Interviewer: The target is Primosomal replication protein N: MNRVLLTAQLLERAVMRYTPAGLPALDVRLAHASQVEHAGQARQVSMEIHATAIGDVALELGRLAVGTTAEFTGFLGKQRHGKGVMLHISAFVSSPQSPELN

The starting antibody Fv, numbered sequentially along each chain, is: VH: EVQLLESGGGLVQPGGSLRLSCAASGFTFSSHLMSWVRQAPGKGLEWVSSINEDGDEKYYADSVKGRFTISRDNSKNTLYLQMNSLRAEDTAVYYCARLANLEEGGYPVMDVWGQGTTVTVSS VL: QAVLTQPASLSASPGASASLTCTLRSGLNVGKYNIYWYQQKPGSPPQYLLRYQSDSSKQQGSGVPSRFSGSKDASANAGILLISGLQSEDEADYYCMINLSSSHVFGGGTKLTVL

A model of the two together, with the target as the first chain:
């Protein structure tokens, strides 16, 4: 099982590229901030994460205004280059206006 | 005029190697994804491999993974296919194809094809 | 199990219409894929005809007559190439193609004969 749900703000978006399979692909940076319960304690979580979308989701993400908060669904995988991980976005639903940035 | 010209086909024994070339002209080669597509005698089209503009992403059909390597030299406007460990089932005409996005925000299509080069793998 | 299935041959009369199908295997939903169509005449490389996702997302190849059109039959899980007003020069092999996440996949092709 490798499924991630993440509420995040779109910080920046690269130029649309295309995979060798002929699919549109879009690389973005996301910002997440929340408070979660961990080991019985409230903990602040604040991070930026690299993400990518492929296919129709990439086209949709290309139309999302920078600064918009959305709920992203996807999975964690390797970055296209380098040794880190990134979020591979399968879908998102934009929120009308409720960014919680920190 | 946009043109693609394949070369390097020939007769080779099973287990042998060949390197195909595709010379591109009439367009900005470095701005396009490129593909190899093959067609065995009397059979349909089979996608073999594709490569992105910079050459840093490469995808292969399962039937050729580990044996074929796609590459490009943007300074020479040339696409390559290194074929190793050739098998009889690799016998085909090999086409070079350009992918182009014919409208903004769309999906790229194989809009220009070469005439093909023939590879025959026979003992 | 083949990803895309096309009938091997189809015949139709000049002036009639031909409906060429491209069926996706179970587990794939035709509604989620762009269906690309290519024409190949004997001795020549393939030529791009059109792409169809929906009536609001489609693209005709340059110089391809409007009598060539794409559609989908969701109940059959199939892409459709319709050629109306058939002409003798439409006699060719026709291939469908889809993009998967890491590949391009062609159907086996349909030989259209115009008699």
């Amino acid at each position: 099982m490798n499924r991630v749900l993440l509420t995040a703000q779109l910080l920046e978006r690269a130029v649309m590229r295309y995979t060798p399979a002929g699919l549109p692909a879009l690389d973005v940076r996301l910002a997440h901030a929340s408070q979660v319960e961990h080991a019985g304690q409230a903990r602040q979580v604040s991070m930026e994460i690299h993400a990518t979308a492929i296919g129709d989701v990439a086209l949709e993400l290309g139309r999302l205004a920078v600064g918009t908060t959305a709920e992203f669904t996807g999975f964690l995988g390797k970055q296209r280059h380098g040794k880190g991980v990134m979020l591979h976005i399968s879908a998102f639903v934009s929120s009308p206006q409720s960014p919680e940035l920190n | 005029e946009v043109q693609l010209l394949e070369s390097g086909g020939g007769l080779v024994q099973p287990g042998g190697s060949l390197r195909l070339s595709c010379a591109a002209s009439g367009f900005t080669f470095s701005s396009h994804l490129m593909s190899w597509v093959r067609q065995a005698p009397g059979k349909g089209l089979e996608w073999v491999s594709s490569i992105n503009e910079d050459g840093d992403e490469k995808y292969y059909a399962d039937s050729v993974k580990g044996r074929f390597t796609i590459s490009r030299d943007n300074s020479k406007n040339t696409l390559y296919l290194q074929m190793n460990s050739l098998r009889a089932e690799d016998t085909a005409v090999y086409y070079c194809a350009r992918l182009a996005n014919l409208e903004e925000g769309g999906y790229p299509v194989m809009d220009v094809w070469g005439q093909g080069t023939t590879v025959t793998v026979s003992s | 199990q083949a990803v895309l299935t096309q009938p091997a041959s189809l015949s139709a009369s000049p002036g009639a219409s031909a409906s060429l199908t491209c069926t996706l295997r179970s587990g794939l939903n035709v509604g989620k894929y762009n269906i690309y169509w290519y024409q190949q005449k004997p001795g020549s490389p393939p030529q791009y005809l059109l792409r169809y996702q929906s009536d609001s997302s489609k693209q005709q190849g340059s110089g391809v007559p409007s009598r060539f059109s794409g559609s989908k039959d969701a109940s059959a899980n199939a892409g459709i190439l319709l050629i109306s007003g058939l002409q003798s020069e439409d006699e060719a092999d026709y291939y469908c193609m889809i993009n998967l996440s890491s590949s391009h996949v062609f159907g086996g092709g349909t030989k259209l004969t115009v008699l």

Designer: All structures and binding changes here are computed predictions, not laboratory measurements.

Interviewer: What do heavy-chain Asp56→Asn and Tyr107→Lys do?

Designer: They bring a large predicted loss. In the baseline, heavy-chain Asp56 hydrogen-bonds to target His81, while Tyr107 in CDR-H3 lies against target Leu23, Pro24 and Leu59 and hydrogen-bonds to target Asp56. Lysine probably replaces that ring poorly, but the variant cannot be placed reliably, and neither swap is isolated.

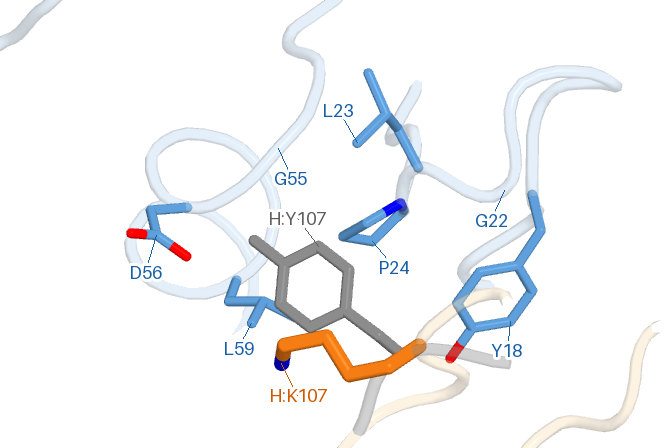
Heavy-chain Tyr107→Lys is laid onto the baseline pose near target Leu23, Pro24, Asp56 and Leu59, with the old side chain gray, the new orange and the target blue. Here and below, any dashes link polar atoms that lie close in one sampled model; the text follows the consensus of the predictions, so the two can differ.

Interviewer: And heavy-chain Leu33→Asp with Tyr59→Trp?

Designer: Predicted affinity decreases, and the pose shifts. Trp59 in CDR-H2 keeps tyrosine's contacts with target Thr19, Pro20 and Ala21. In CDR-H1, Asp33 still meets target Pro20 but loses leucine's contact with Tyr18. A charge may suit that nonpolar patch poorly, though CDR-H2 contacts also rearrange.

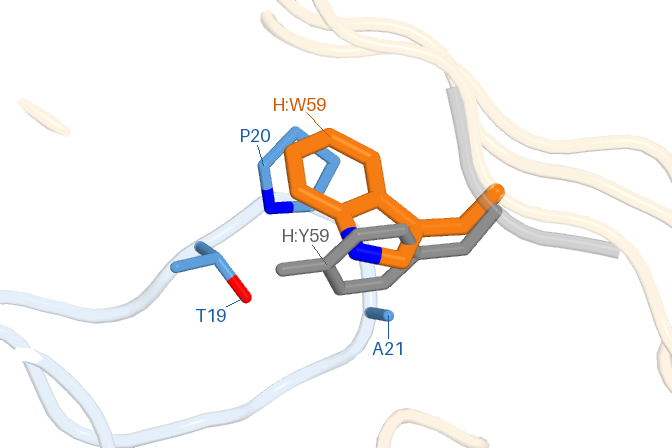
Heavy-chain Tyr59→Trp appears beside target Thr19, Pro20 and Ala21, with the old binder laid onto the new pose.

Interviewer: What about light-chain Gln53→Lys?

Designer: Predicted affinity increases, and this becomes the baseline. The CDR-L2 glutamine only grazes target Asp56, whereas lysine forms a salt bridge with it. That charge pairing apparently outweighs a lost hydrogen bond between the heavy-chain Gly106 backbone and target Tyr18.

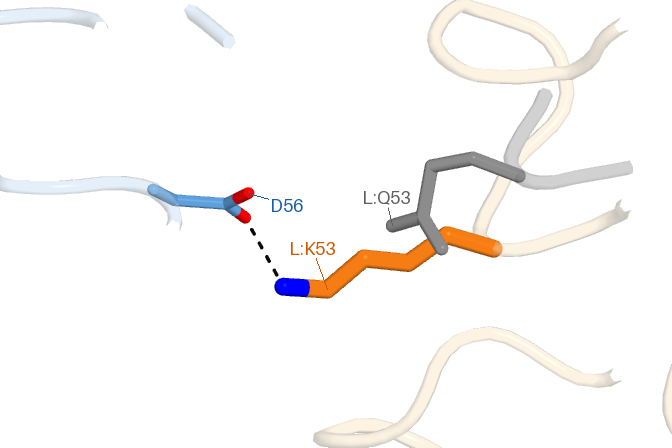
Light-chain Gln53→Lys is shown with target Asp56.

Interviewer: How do light-chain Lys53→His and Asn99→Phe fare?

Designer: The modelled interface deteriorates sharply. Mostly neutral histidine is unlikely to keep the salt bridge. Asn99 in CDR-L3 touches target Leu23 and hydrogen-bonds to the Ala21 backbone, a bond phenylalanine's side chain cannot make. With no dependable pose, both explanations remain inferences.

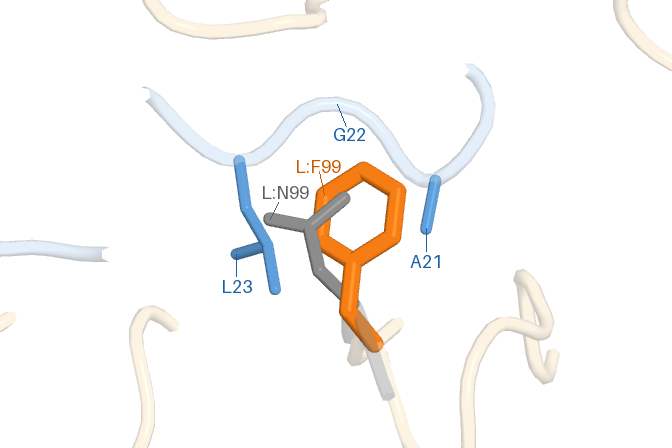
Light-chain Asn99→Phe is laid onto the baseline pose near target Ala21, Gly22 and Leu23.

Interviewer: What follows from light-chain Ser56→Tyr and Asn99→Pro?

Designer: A large predicted loss. Position 56 in CDR-L2 has no consistent target contact either way. Pro99 still touches target Leu23 but cannot donate a hydrogen bond to Ala21, and light-chain His104 loses its bond to the target Pro20 backbone. Those missing bonds are the likelier cause.

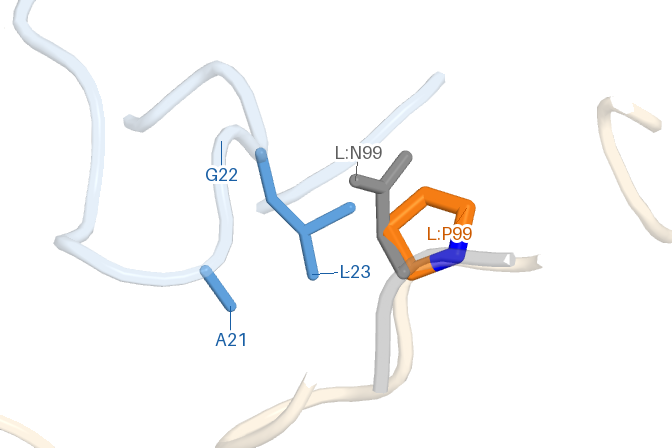
Light-chain Asn99→Pro sits beside target Ala21, Gly22 and Leu23.

Interviewer: And heavy-chain Tyr107→Trp with light-chain Leu100→Phe?

Designer: The modelled interface deteriorates. Tryptophan still reaches target Pro24, Asp56 and Leu59, but gives up Leu23, Gly55 and the hydrogen bonds to Asp56, suggesting that an aromatic ring alone is insufficient. Light-chain Phe100 also loses leucine's faint contact with target Ala21 and Leu23.

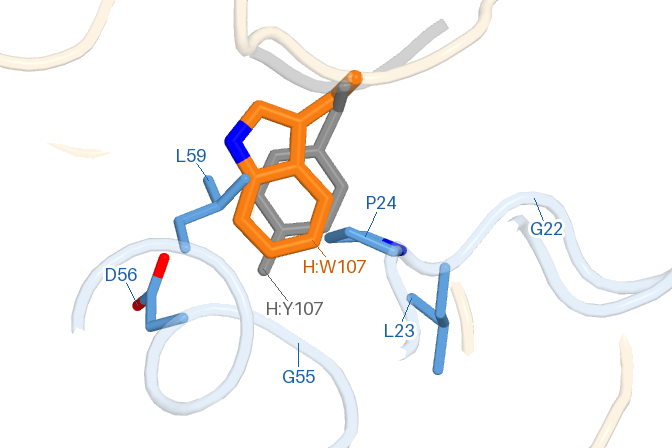
Heavy-chain Tyr107→Trp is shown among target Leu23, Pro24, Gly55, Asp56 and Leu59.

Interviewer: What happens with light-chain Asn34→Ser and Asn99→Tyr?

Designer: Predicted affinity decreases greatly, leaving no trustworthy pose. Asn34 in CDR-L1 has no stable target contact to lose, so suspicion falls on position 99, where a bulky ring may not fit against the target Ala21 backbone.

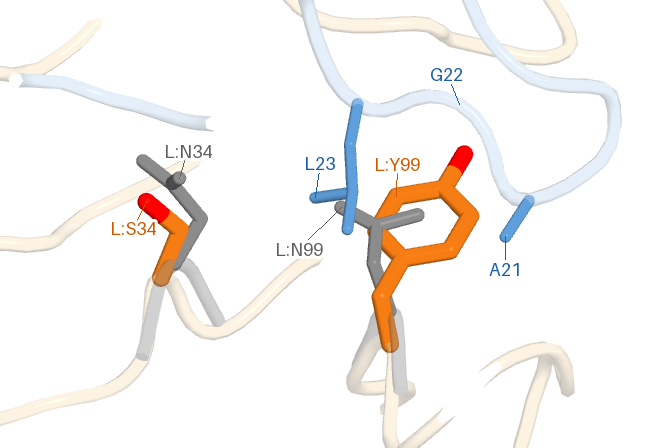
Light-chain Asn99→Tyr and Asn34→Ser are laid onto the baseline pose, with target Ala21, Gly22 and Leu23.

Interviewer: How about heavy-chain Gly106→Lys with light-chain Asn99→Ser?

Designer: That step is a predicted loss. Small, polar Ser99 preserves asparagine's contacts, and the Lys106 backbone gains a hydrogen bond to target Tyr18. However, neighboring heavy-chain Tyr107 loses contact with target Leu23 and Gly55, along with its bond to the Asp56 backbone. Glycine's flexibility may help seat that tyrosine, though either swap could be responsible.

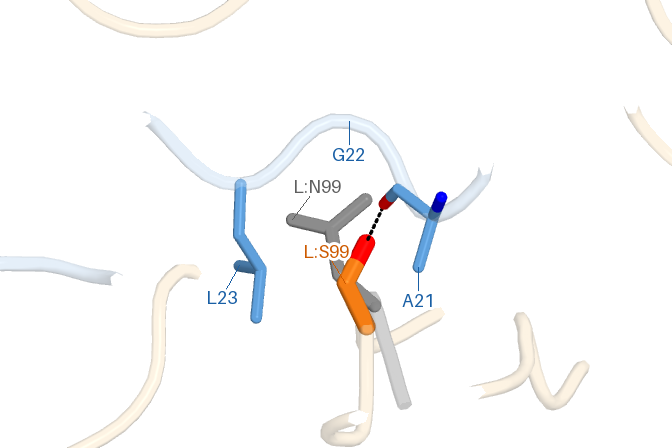
Light-chain Asn99→Ser appears with target Ala21, Gly22 and Leu23.

Interviewer: What does heavy-chain Ser50→Met do?

Designer: It causes a large predicted loss by itself. This CDR-H2 serine nestles against target Pro20 and hydrogen-bonds to its backbone. Methionine lacks the hydroxyl and probably crowds the site, although its placement is too uncertain to confirm that.

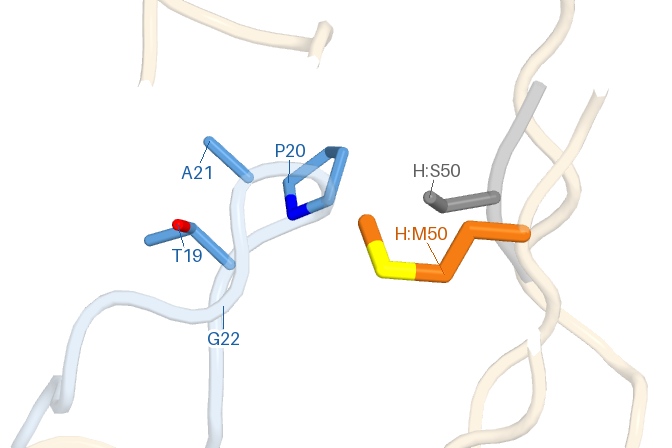
Heavy-chain Ser50→Met is shown near target Thr19, Pro20, Ala21 and Gly22.

Interviewer: And heavy-chain Asn101→Val with light-chain Ser102→Asp?

Designer: The modelled interface improves, and both swaps join the baseline. Val101 in CDR-H3 trades a hydrogen bond to target Tyr18 for nonpolar contact, which may suit that ring better. Light-chain position 102 only brushes target Ala21 before and after, and heavy-chain Leu33 loses contact with target Pro20. Valine's own contribution is not isolated.

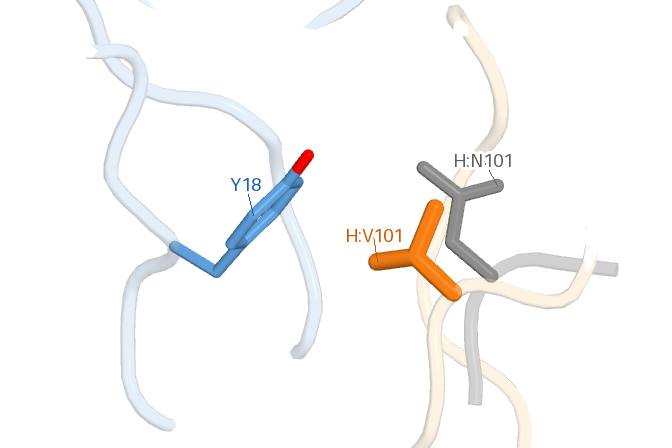
Heavy-chain Asn101→Val sits beside target Tyr18.

Interviewer: What comes of heavy-chain Gly105→Leu and Tyr107→Ile?

Designer: Predicted affinity decreases. Of tyrosine's contacts, isoleucine retains only target Pro24. Leu105 skims more target residues than glycine, and heavy-chain Gly106 regains its backbone bond to target Tyr18, but these apparently cannot replace the ring and hydroxyl.

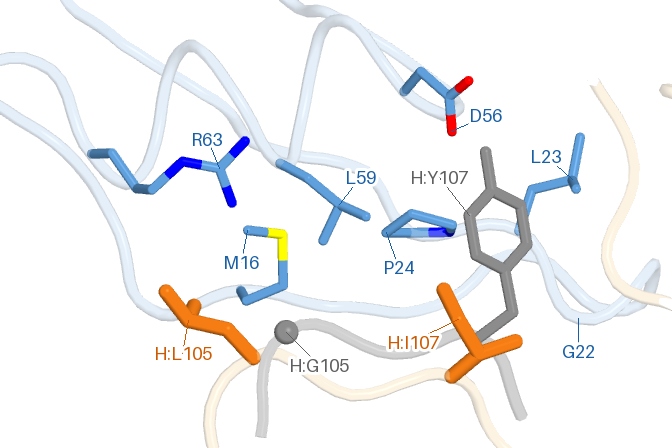
Heavy-chain Tyr107→Ile and Gly105→Leu appear with target Met16, Pro24, Asp56, Leu59 and Arg63.

Interviewer: And heavy-chain Glu57→Leu with Tyr107→Phe?

Designer: The result is a predicted loss. Leu57 in CDR-H2 still touches target Pro20 but forfeits the salt bridges to Arg17 and Arg80. Phe107 keeps target Pro24 and Leu59 while losing Leu23, Gly55 and the Asp56 hydrogen bonds. Some CDR-L3 contacts go too. Both swaps remove polar interactions, so both may contribute.

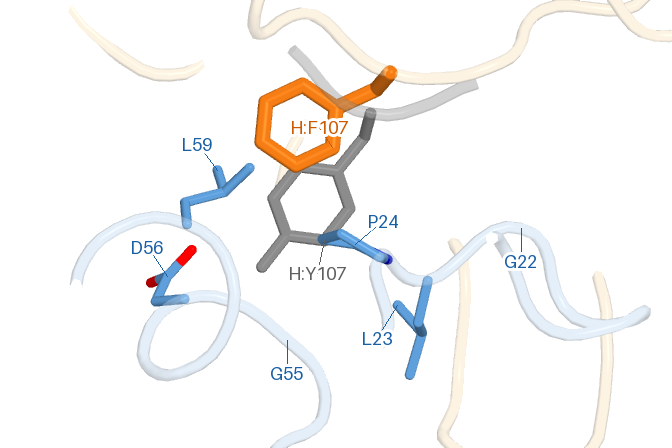
Heavy-chain Tyr107→Phe is shown among target Leu23, Pro24, Gly55, Asp56 and Leu59.

Interviewer: How do light-chain Asn34→His and Ser101→Thr fare?

Designer: They give a predicted gain, and both enter the baseline. Unlike asparagine, His34 reaches target Asp56 and hydrogen-bonds to it. In CDR-L3, Thr101 has an extra methyl group and rests against target Ile54, which serine scarcely meets. Either new contact could explain the gain.

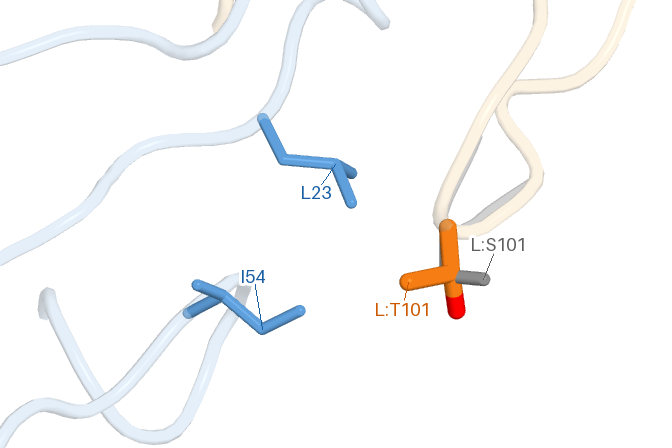
Light-chain Ser101→Thr appears near target Leu23 and Ile54.

Interviewer: What about heavy-chain Asn52→Phe and Tyr59→Phe?

Designer: The modelled interface deteriorates severely. In the baseline's CDR-H2, Asn52 lightly touches target Pro20, and Tyr59 covers Pro20 and Ala21. A ring at 52 might crowd this target loop, or the hydroxyl at 59 might matter. Without a reliable pose, the contacts cannot settle it.

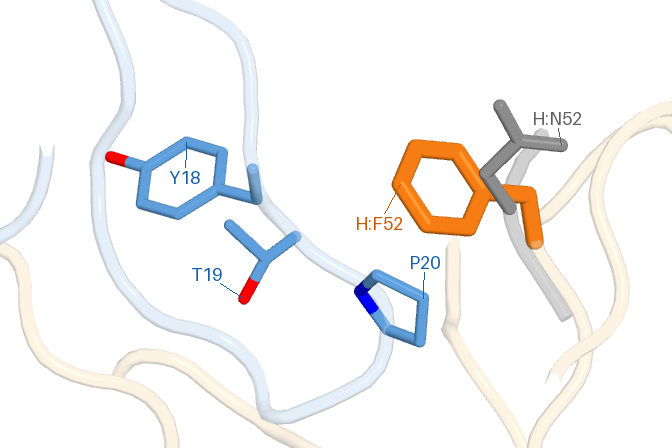
Heavy-chain Asn52→Phe is shown beside target Tyr18, Thr19 and Pro20.

Interviewer: And heavy-chain Pro108→Ala with light-chain Leu100→Tyr?

Designer: Predicted affinity decreases. Ala108 in CDR-H3 adds a backbone bond with target Gly22 but loses proline's contact with Tyr18, while Tyr100 makes no lasting contact. Heavy-chain Ser50 and light-chain Asn99 and His104 all lose hydrogen bonds to the target backbone at Pro20 or Ala21. Proline's rigidity may support that arrangement, or the bulkier tyrosine may disturb it.

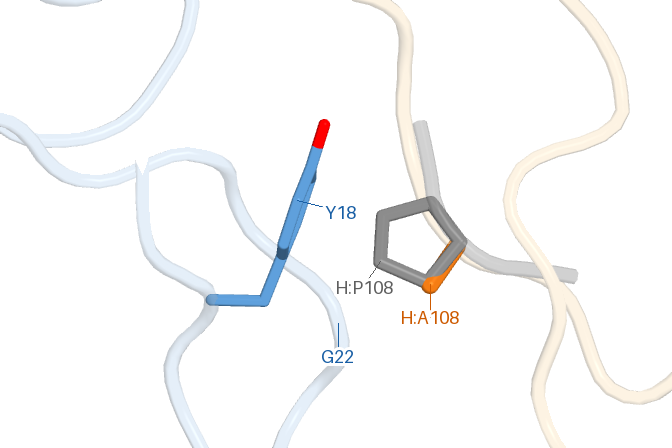
Heavy-chain Pro108→Ala appears with target Tyr18 and Gly22.

Interviewer: Which design ranks highest overall?

Designer: The one carrying heavy-chain Asn101→Val and light-chain Asn34→His, Gln53→Lys, Ser101→Thr and Ser102→Asp. It shows a large predicted gain over the start, with a confidently modelled interface.

Its sequence is: VH: EVQLLESGGGLVQPGGSLRLSCAASGFTFSSHLMSWVRQAPGKGLEWVSSINEDGDEKYYADSVKGRFTISRDNSKNTLYLQMNSLRAEDTAVYYCARLAVLEEGGYPVMDVWGQGTTVTVSS VL: QAVLTQPASLSASPGASASLTCTLRSGLNVGKYHIYWYQQKPGSPPQYLLRYKSDSSKQQGSGVPSRFSGSKDASANAGILLISGLQSEDEADYYCMINLTDSHVFGGGTKLTVL

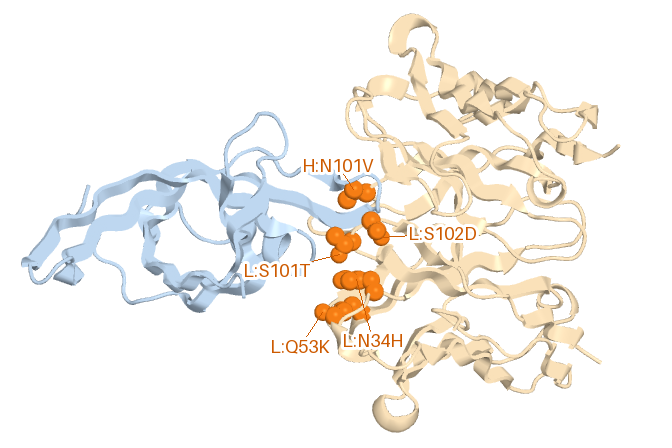
The whole complex shows the target in pale blue and the binder in pale orange, with side chains that differ from the start as orange spheres.

Interviewer: What does this target want from a binder?

Designer: The predictions favor hydrogen-bond donors facing the target backbone at Pro20 and Ala21: heavy-chain Ser50 and light-chain Asn99 and His104, with heavy-chain Tyr59 covering that loop. Around target Tyr18, they favor nonpolar heavy-chain Leu33, Val101 and Pro108, and beside target Ile54, light-chain Thr101.

They also favor partners for the target's charges: heavy-chain Glu57 for Arg17 and Arg80, and light-chain Lys53 and His34 for Asp56. Heavy-chain Tyr107 both hydrogen-bonds to that aspartate and covers the adjacent nonpolar patch.

They argue against bulk at heavy-chain 50, rings at light-chain 99, and replacing heavy-chain Tyr107, even with another aromatic. Only the favored light-chain Lys53 and the disfavored heavy-chain Met50 rest on single swaps, so the other preferences are less certain.